Q: The target is a GFA family protein from an unclassified Mesorhizobium: MTGAERSGGCLCGNIRYRVTSQPRVHYCHCDMCRRATGSAFAVLGWVPSASLWWLKDKPFHRRSSPIAQRGFCRDCGSPITLAYDASPSEIALHVGTFDDPSDLTPHYNYGSGQRLGWICCGIDLPHHDTEERW

The starting binder is a nanobody: QVQLQESGGGLVQAGGSLRLSCAASGSIYPIEAMGWYRQAPGKQREFVAISNDVSTLYAGSVKGRFTISRDNAKNTVYLQMNSLEPEDTAVYYCNVQDRYKMYWGQGTQVTVSA

Folding the sequences together gives this model.
Amino acid sequence: MTGAERSGGCLCGNIRYRVTSQPRVHYCHCDMCRRATGSAFAVLGWVPSASLWWLKDKPFHRRSSPIAQRGFCRDCGSPITLAYDASPSEIALHVGTFDDPSDLTPHYNYGSGQRLGWICCGIDLPHHDTEERW
Amino acid sequence: QVQLQESGGGLVQAGGSLRLSCAASGSIYPIEAMGWYRQAPGKQREFVAISNDVSTLYAGSVKGRFTISRDNAKNTVYLQMNSLEPEDTAVYYCNVQDRYKMYWGQGTQVTVSA
């Protein structure tokens, strides 16, 4: 869709991206997402890998588990991406890195077995668990 | 380790055309995208056009006038620039991306006279 084009980047501006598809958005409550962001939960938007365009610098990627890598800006630390080895055709962006995330509404919860009980948002959405392990 | 060989720049009158080319060699990893950026005097380098295996992306200022194409067998990207305007005057840089890095050409001057 022509209205699906979106832009984003890191805090310092050294990473700029564009996506040409509508992200699939969810909450993630897993321990790894909490540690990767320093937040009580993450919000991730998945896009086809071919619809993601790096227009300035690329994130620095590190392996975070046997099945996953996470990308971040090495200059300012912003977490940017999550990618699974088994699904190379799609990649997640942290929703907070979009320039205008106002309509990127989560549709489900992932990692729900680790959800902190005081989080009030998204309670009525479907819940799923992650297979990612330490 | 990736080397880029650019060609095709020059001087042209407004309304004219040029074709840029850039051949990449020495790549260890699959090339995921190839494209063009430009930098006018006193300005920051700006995106012009990028192609991957399935699609293309153009800056709004060149859409409809410039066409990017690739010859994947030769790891070569082309930029056909039509209806050139003085505002298109810049050094044009080839950009190649693999999974890990971006690589840049040395640049080729394009000058569009009124």

Where do they meet?

A: Mostly along target residues A50 to K58, numbering each chain sequentially rather than by an antibody scheme. The binder's CDR2 gathers around target W53, its framework residues Y37 and F47 cover target L55, and its CDR3 meets target W54, K56 and K58. All structures and binding changes here are computed predictions, not observations.

Q: Tighter or looser binding after S to G at position 51 of the binder?

A: Neither, really, in the prediction, so the starting design remains the parent, the best so far. This CDR2 residue only grazes target W53 either way, and its hydroxyl seems dispensable.

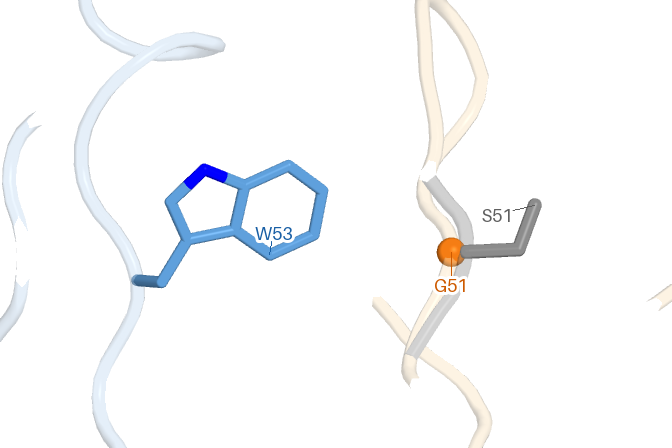
S to G at position 51 beside target W53, with the old side chain gray, the new orange and the target blue. Each close-up shows one of several predicted models, with close polar atoms joined by dashes; a bond that most other predictions lack is treated as absent in the text.

Q: Characterise the effect of T to S at position 56.

A: Favourable: predicted binding improves, and this mutant becomes the parent. The edit removes a methyl branch in CDR2, but both residues hardly reach target W53, so contacts don't explain the gain.

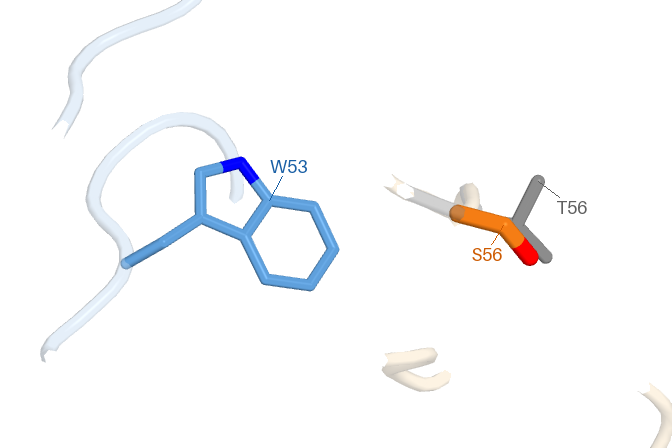
T to S at position 56, with target W53.

Q: Would I to L at position 50 bind less well than the parent?

A: No, it is predicted to bind better, and the edit is kept. Both CDR2 side chains rest against target W53; leucine, branching farther from the backbone, may fit the ring better. Elsewhere, binder M102 gains contact with target L55, while binder R99 loses its backbone hydrogen bond to target K58.

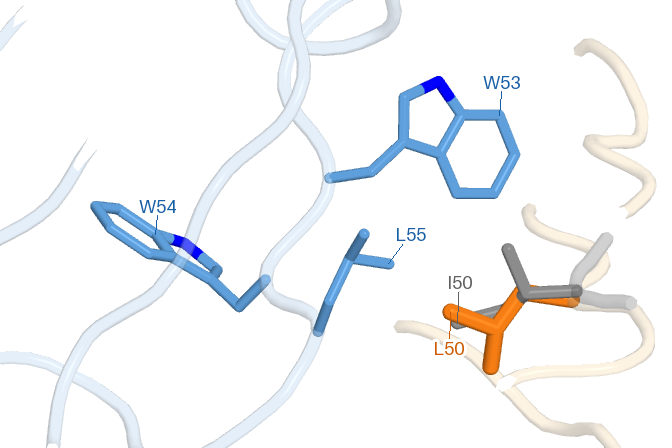
I to L at position 50, with target W53, W54 and L55.

Q: Does K to N at position 101 improve recognition of the target?

A: No; modelled recognition is unaffected, and the parent stays. Either CDR3 residue merely brushes target K58. Binder M102 loses its contact with target L55 at no apparent cost.

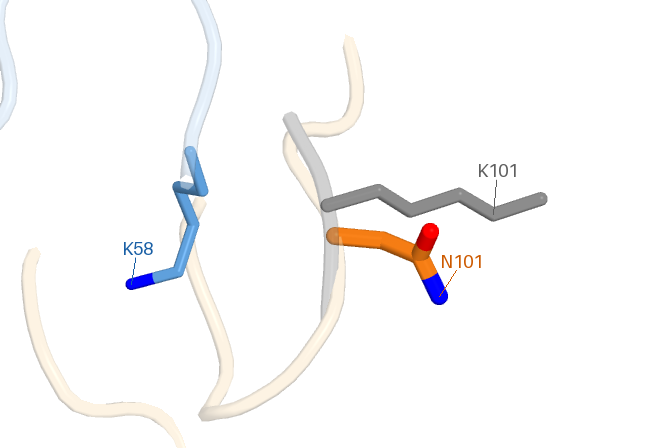
K to N at position 101, with target K58.

Q: Take S to M at position 55, S to I at 56, Y to W at 58 and K to E at 101. Does this mutant bind more tightly or more loosely?

A: More loosely, by prediction, so it is dropped. Binder M55 settles against target S51 and W53, where serine made little contact, and binder E101 forms a new salt bridge with target R74. Binder positions 56 and 58 remain peripheral. The added contacts don't account for the loss, and no single edit can be blamed.

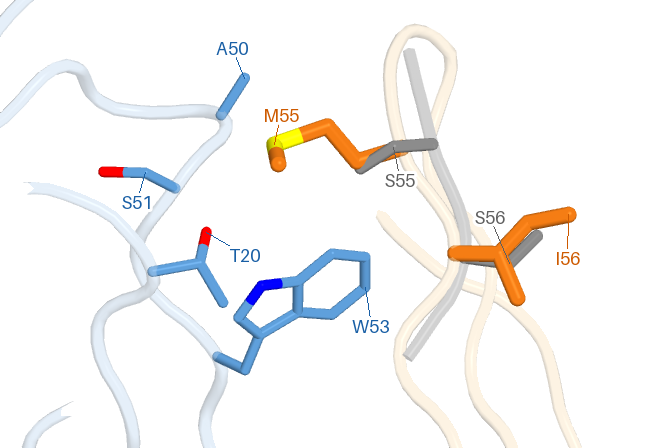
S to M at position 55 and S to I at 56, with target T20, A50, S51 and W53.

Q: Tighter or looser after S to N at position 51, R to S at 99, K to L at 101 and M to K at 102?

A: Much looser, as computed; the parent stands. Binder M102 lies along target W54 through K58, whereas lysine hydrogen-bonds to the backbone there but packs against only K56 and K58. The hydrogen bonds from binder Q97 to target W54 and binder R99 to target Q69 disappear, while binder positions 51 and 101 have little contact to lose. Reduced nonpolar packing may matter, though the edits aren't separated.

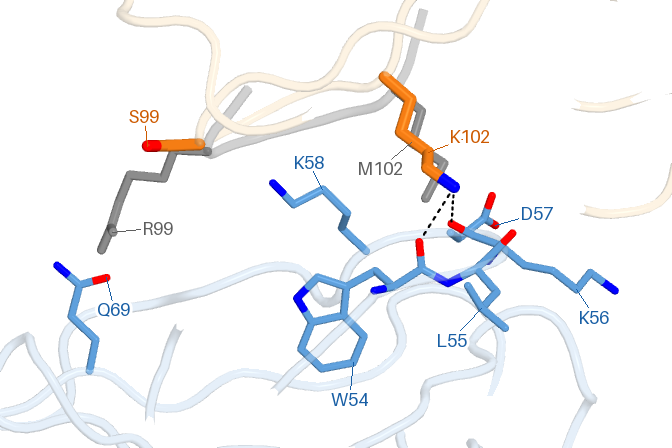
M to K at position 102 and R to S at 99, with target W54 through K58 and Q69.

Q: What is the effect of L to N at position 57?

A: Strongly unfavourable: predicted binding suffers, and leucine stays. In the parent, this CDR2 residue leans on target R18 and W53. The mutant cannot be placed reliably, so its contacts are unknown, but a small polar amide probably replaces that hydrophobic surface poorly.

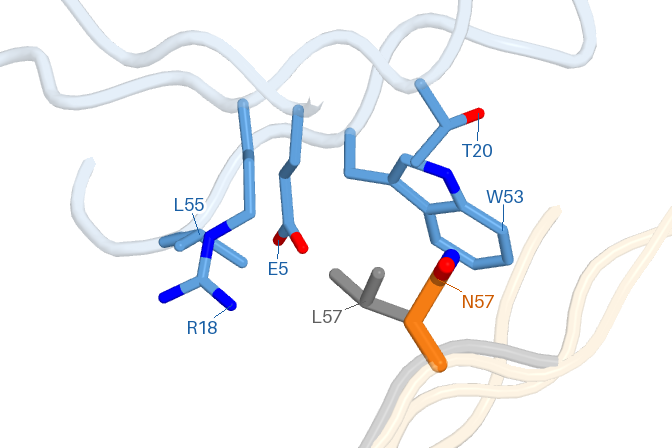
L to N at position 57, laid onto the parent's pose, with target R18, W53 and their neighbours.

Q: Would a mutant with L to I at position 50, R to S at 99, Y to S at 100 and M to T at 102 bind less well?

A: Yes, far less well in the model, and it is discarded. Binder T102 keeps only target K58 from methionine's broad footprint. Binder S99 trades the hydrogen bond with target Q69 for a backbone one to K58, and binder position 100 stays marginal. Binder I50 still meets target W53 but reverses an earlier gain, so the loss may have several sources.

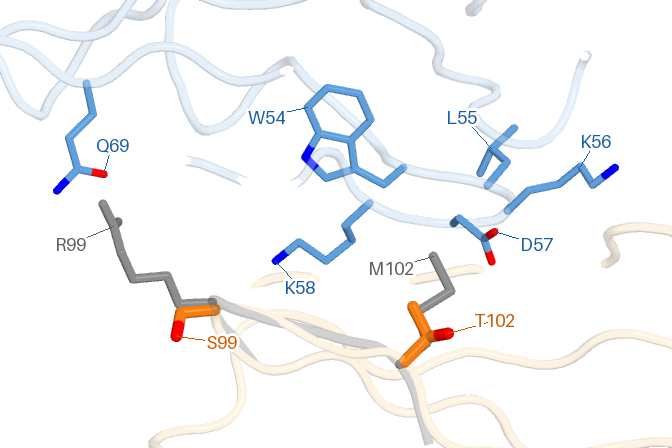
M to T at position 102 and R to S at 99, with target W54 through K58 and Q69.

Q: Does S to P at position 56 confer improved recognition?

A: No, predicted recognition worsens sharply, so serine is retained. Both residues only skim target W53, but the binder shifts, and its M102 loses target L55 and D57. Proline's constrained backbone may distort CDR2.

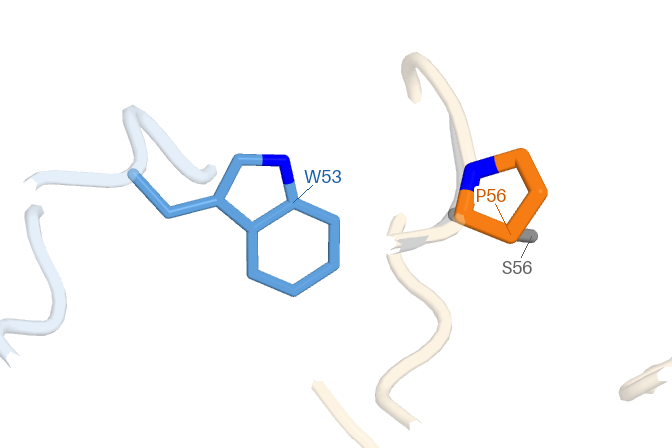
S to P at position 56, with target W53 and the parent laid onto the new pose.

Q: With L to I at position 57, is binding tighter or looser than the parent's?

A: Neither; it is expected to bind about as well, and the parent is unchanged. Isoleucine keeps the packing against target W53 but not R18, which gains a hydrogen bond from the backbone of binder Y58. Binder M102 loses target L55. Set beside asparagine, this suggests that hydrophobic cover for target W53 is what counts.

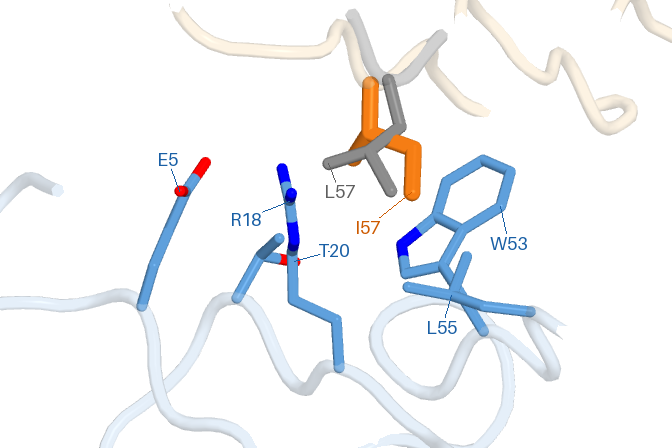
L to I at position 57, with target R18, W53 and their neighbours.

Q: Tighter or looser after Y to D at position 58?

A: Much looser, the model says, so tyrosine stays. It only grazes target R18 from CDR2, and aspartate finds no lasting contact, yet the binder moves and its M102 leaves target L55. The local contacts don't explain so large a loss.

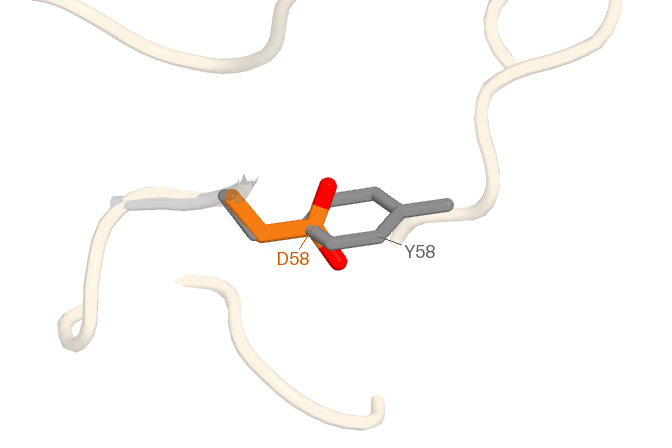
Y to D at position 58, with the parent laid onto the new pose.

Q: Characterise S to M at position 55 on its own.

A: Neutral: computed binding is unaltered, and the edit isn't kept. Methionine lies against target W53, whereas serine scarcely reaches target A50 and W53. Extra contact need not bring a benefit.

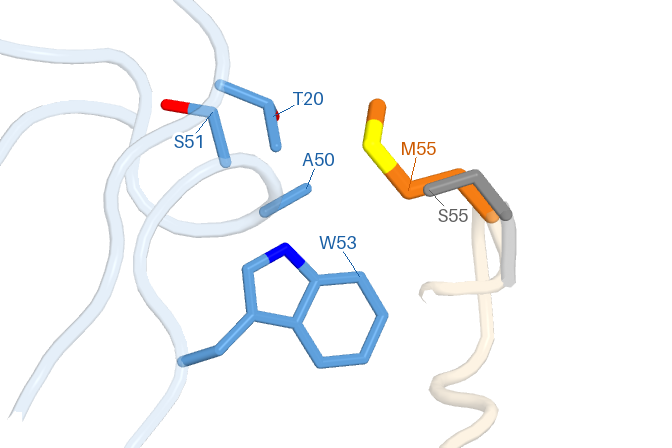
S to M at position 55, with target T20, A50, S51 and W53.

Q: Would S to Q at position 56 bind less well than the parent?

A: No, about as well by prediction, and the parent holds. Glutamine, like serine, hardly engages target W53. Contacts from binder V54 to target A50 and binder M102 to target D57 lapse without evident penalty.

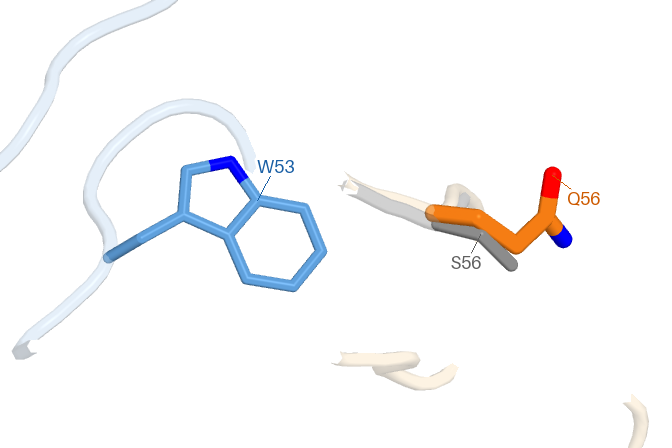
S to Q at position 56, with target W53.

Q: Does Y to Q at position 58 improve recognition?

A: No; predicted recognition is unaffected, and the parent stays. Glutamine gives up tyrosine's faint contact with target R18. The ring therefore seems dispensable, and aspartate's penalty may come from its charge or shorter side chain.

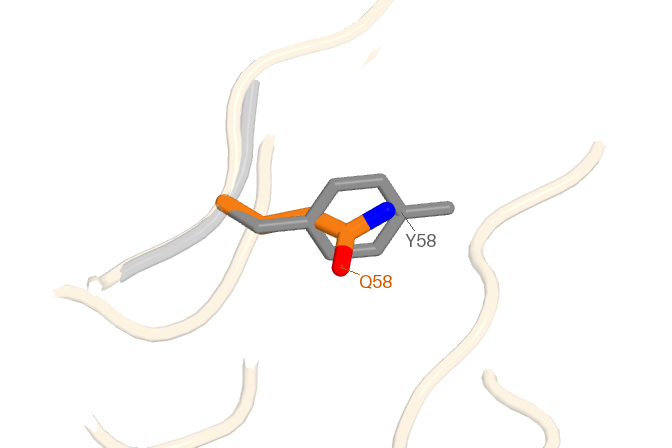
Y to Q at position 58.

Q: Take S to T at position 51, R to P at 99, Y to S at 100 and K to R at 101. Does this mutant bind more tightly or more loosely?

A: More tightly, as modelled, and all four edits carry forward. Binder P99 loses arginine's hydrogen bond to target Q69 and just brushes target K58 and H61. The other three remain at the fringe, and binder M102 loses target L55. Contacts don't explain the gain; proline might steady CDR3, but its effect isn't isolated.

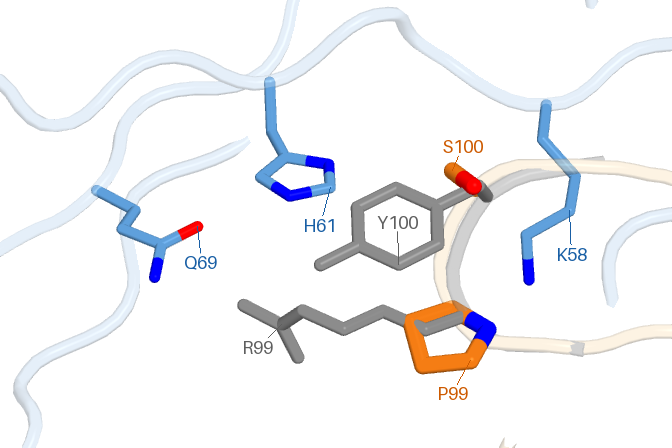
R to P at position 99 and Y to S at 100, with target K58, H61 and Q69.

Q: Tighter or looser after S to D at position 56?

A: Neither, in the prediction, so serine remains. Contact with target W53 is minimal for both. Since serine, glutamine and aspartate fare alike, threonine's drawback may be its branching next to the backbone.

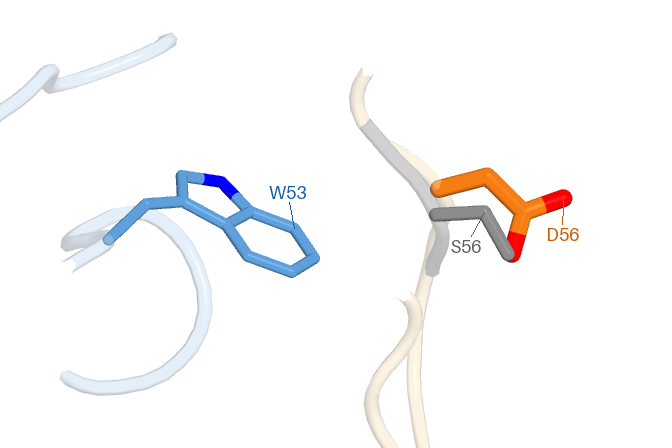
S to D at position 56, with target W53.

Q: Characterise the effect of T to I at position 51.

A: Neutral: modelled binding is about the same, and threonine stays. Both residues only skim target W53, again suggesting that a hydroxyl is unnecessary here.

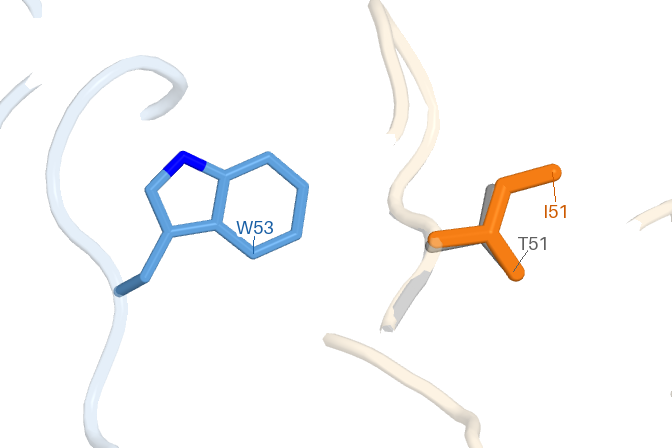
T to I at position 51, with target W53.

Q: Which design comes out best overall?

A: This one: QVQLQESGGGLVQAGGSLRLSCAASGSIYPIEAMGWYRQAPGKQREFVALTNDVSSLYAGSVKGRFTISRDNAKNTVYLQMNSLEPEDTAVYYCNVQDPSRMYWGQGTQVTVSA

It carries I to L at position 50, S to T at 51, T to S at 56, R to P at 99, Y to S at 100 and K to R at 101. It is predicted to bind far better than the start, with a confidently modelled interface that includes a salt bridge from binder E32, in CDR1, to target K58.

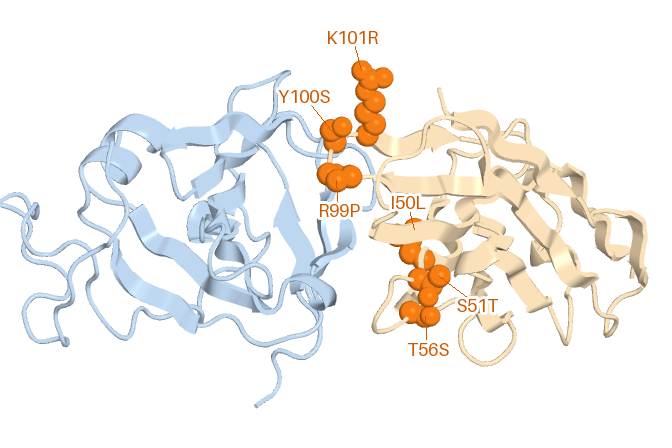
The final complex, target pale blue and binder pale orange, with side chains that differ from the start as orange spheres.

Q: What does this target want from a binder?

A: The predictions favour hydrophobic cover for target W53, with leucine at binder position 50 and leucine or isoleucine at 57. They also appear to favour methionine at binder position 102, spanning target W54, K56 and K58, although it is replaced only alongside other edits.

The rest of the modelled interface goes unedited. Aromatic binder residues Y37 and F47 cover target L55, and binder V54 meets target A50. Binder Y37, N52 and Q97 hydrogen-bond to the target's backbone, while binder E32 and the backbone of D98 hold target K58.

On the binder, positions 51 and 55 tolerate the single edits tried, and P99, S100 and R101 are favoured as a set with T51. The predictions argue against asparagine at 57, aspartate at 58, and proline or, less severely, threonine at 56, even though positions 56 and 58 hardly touch the target.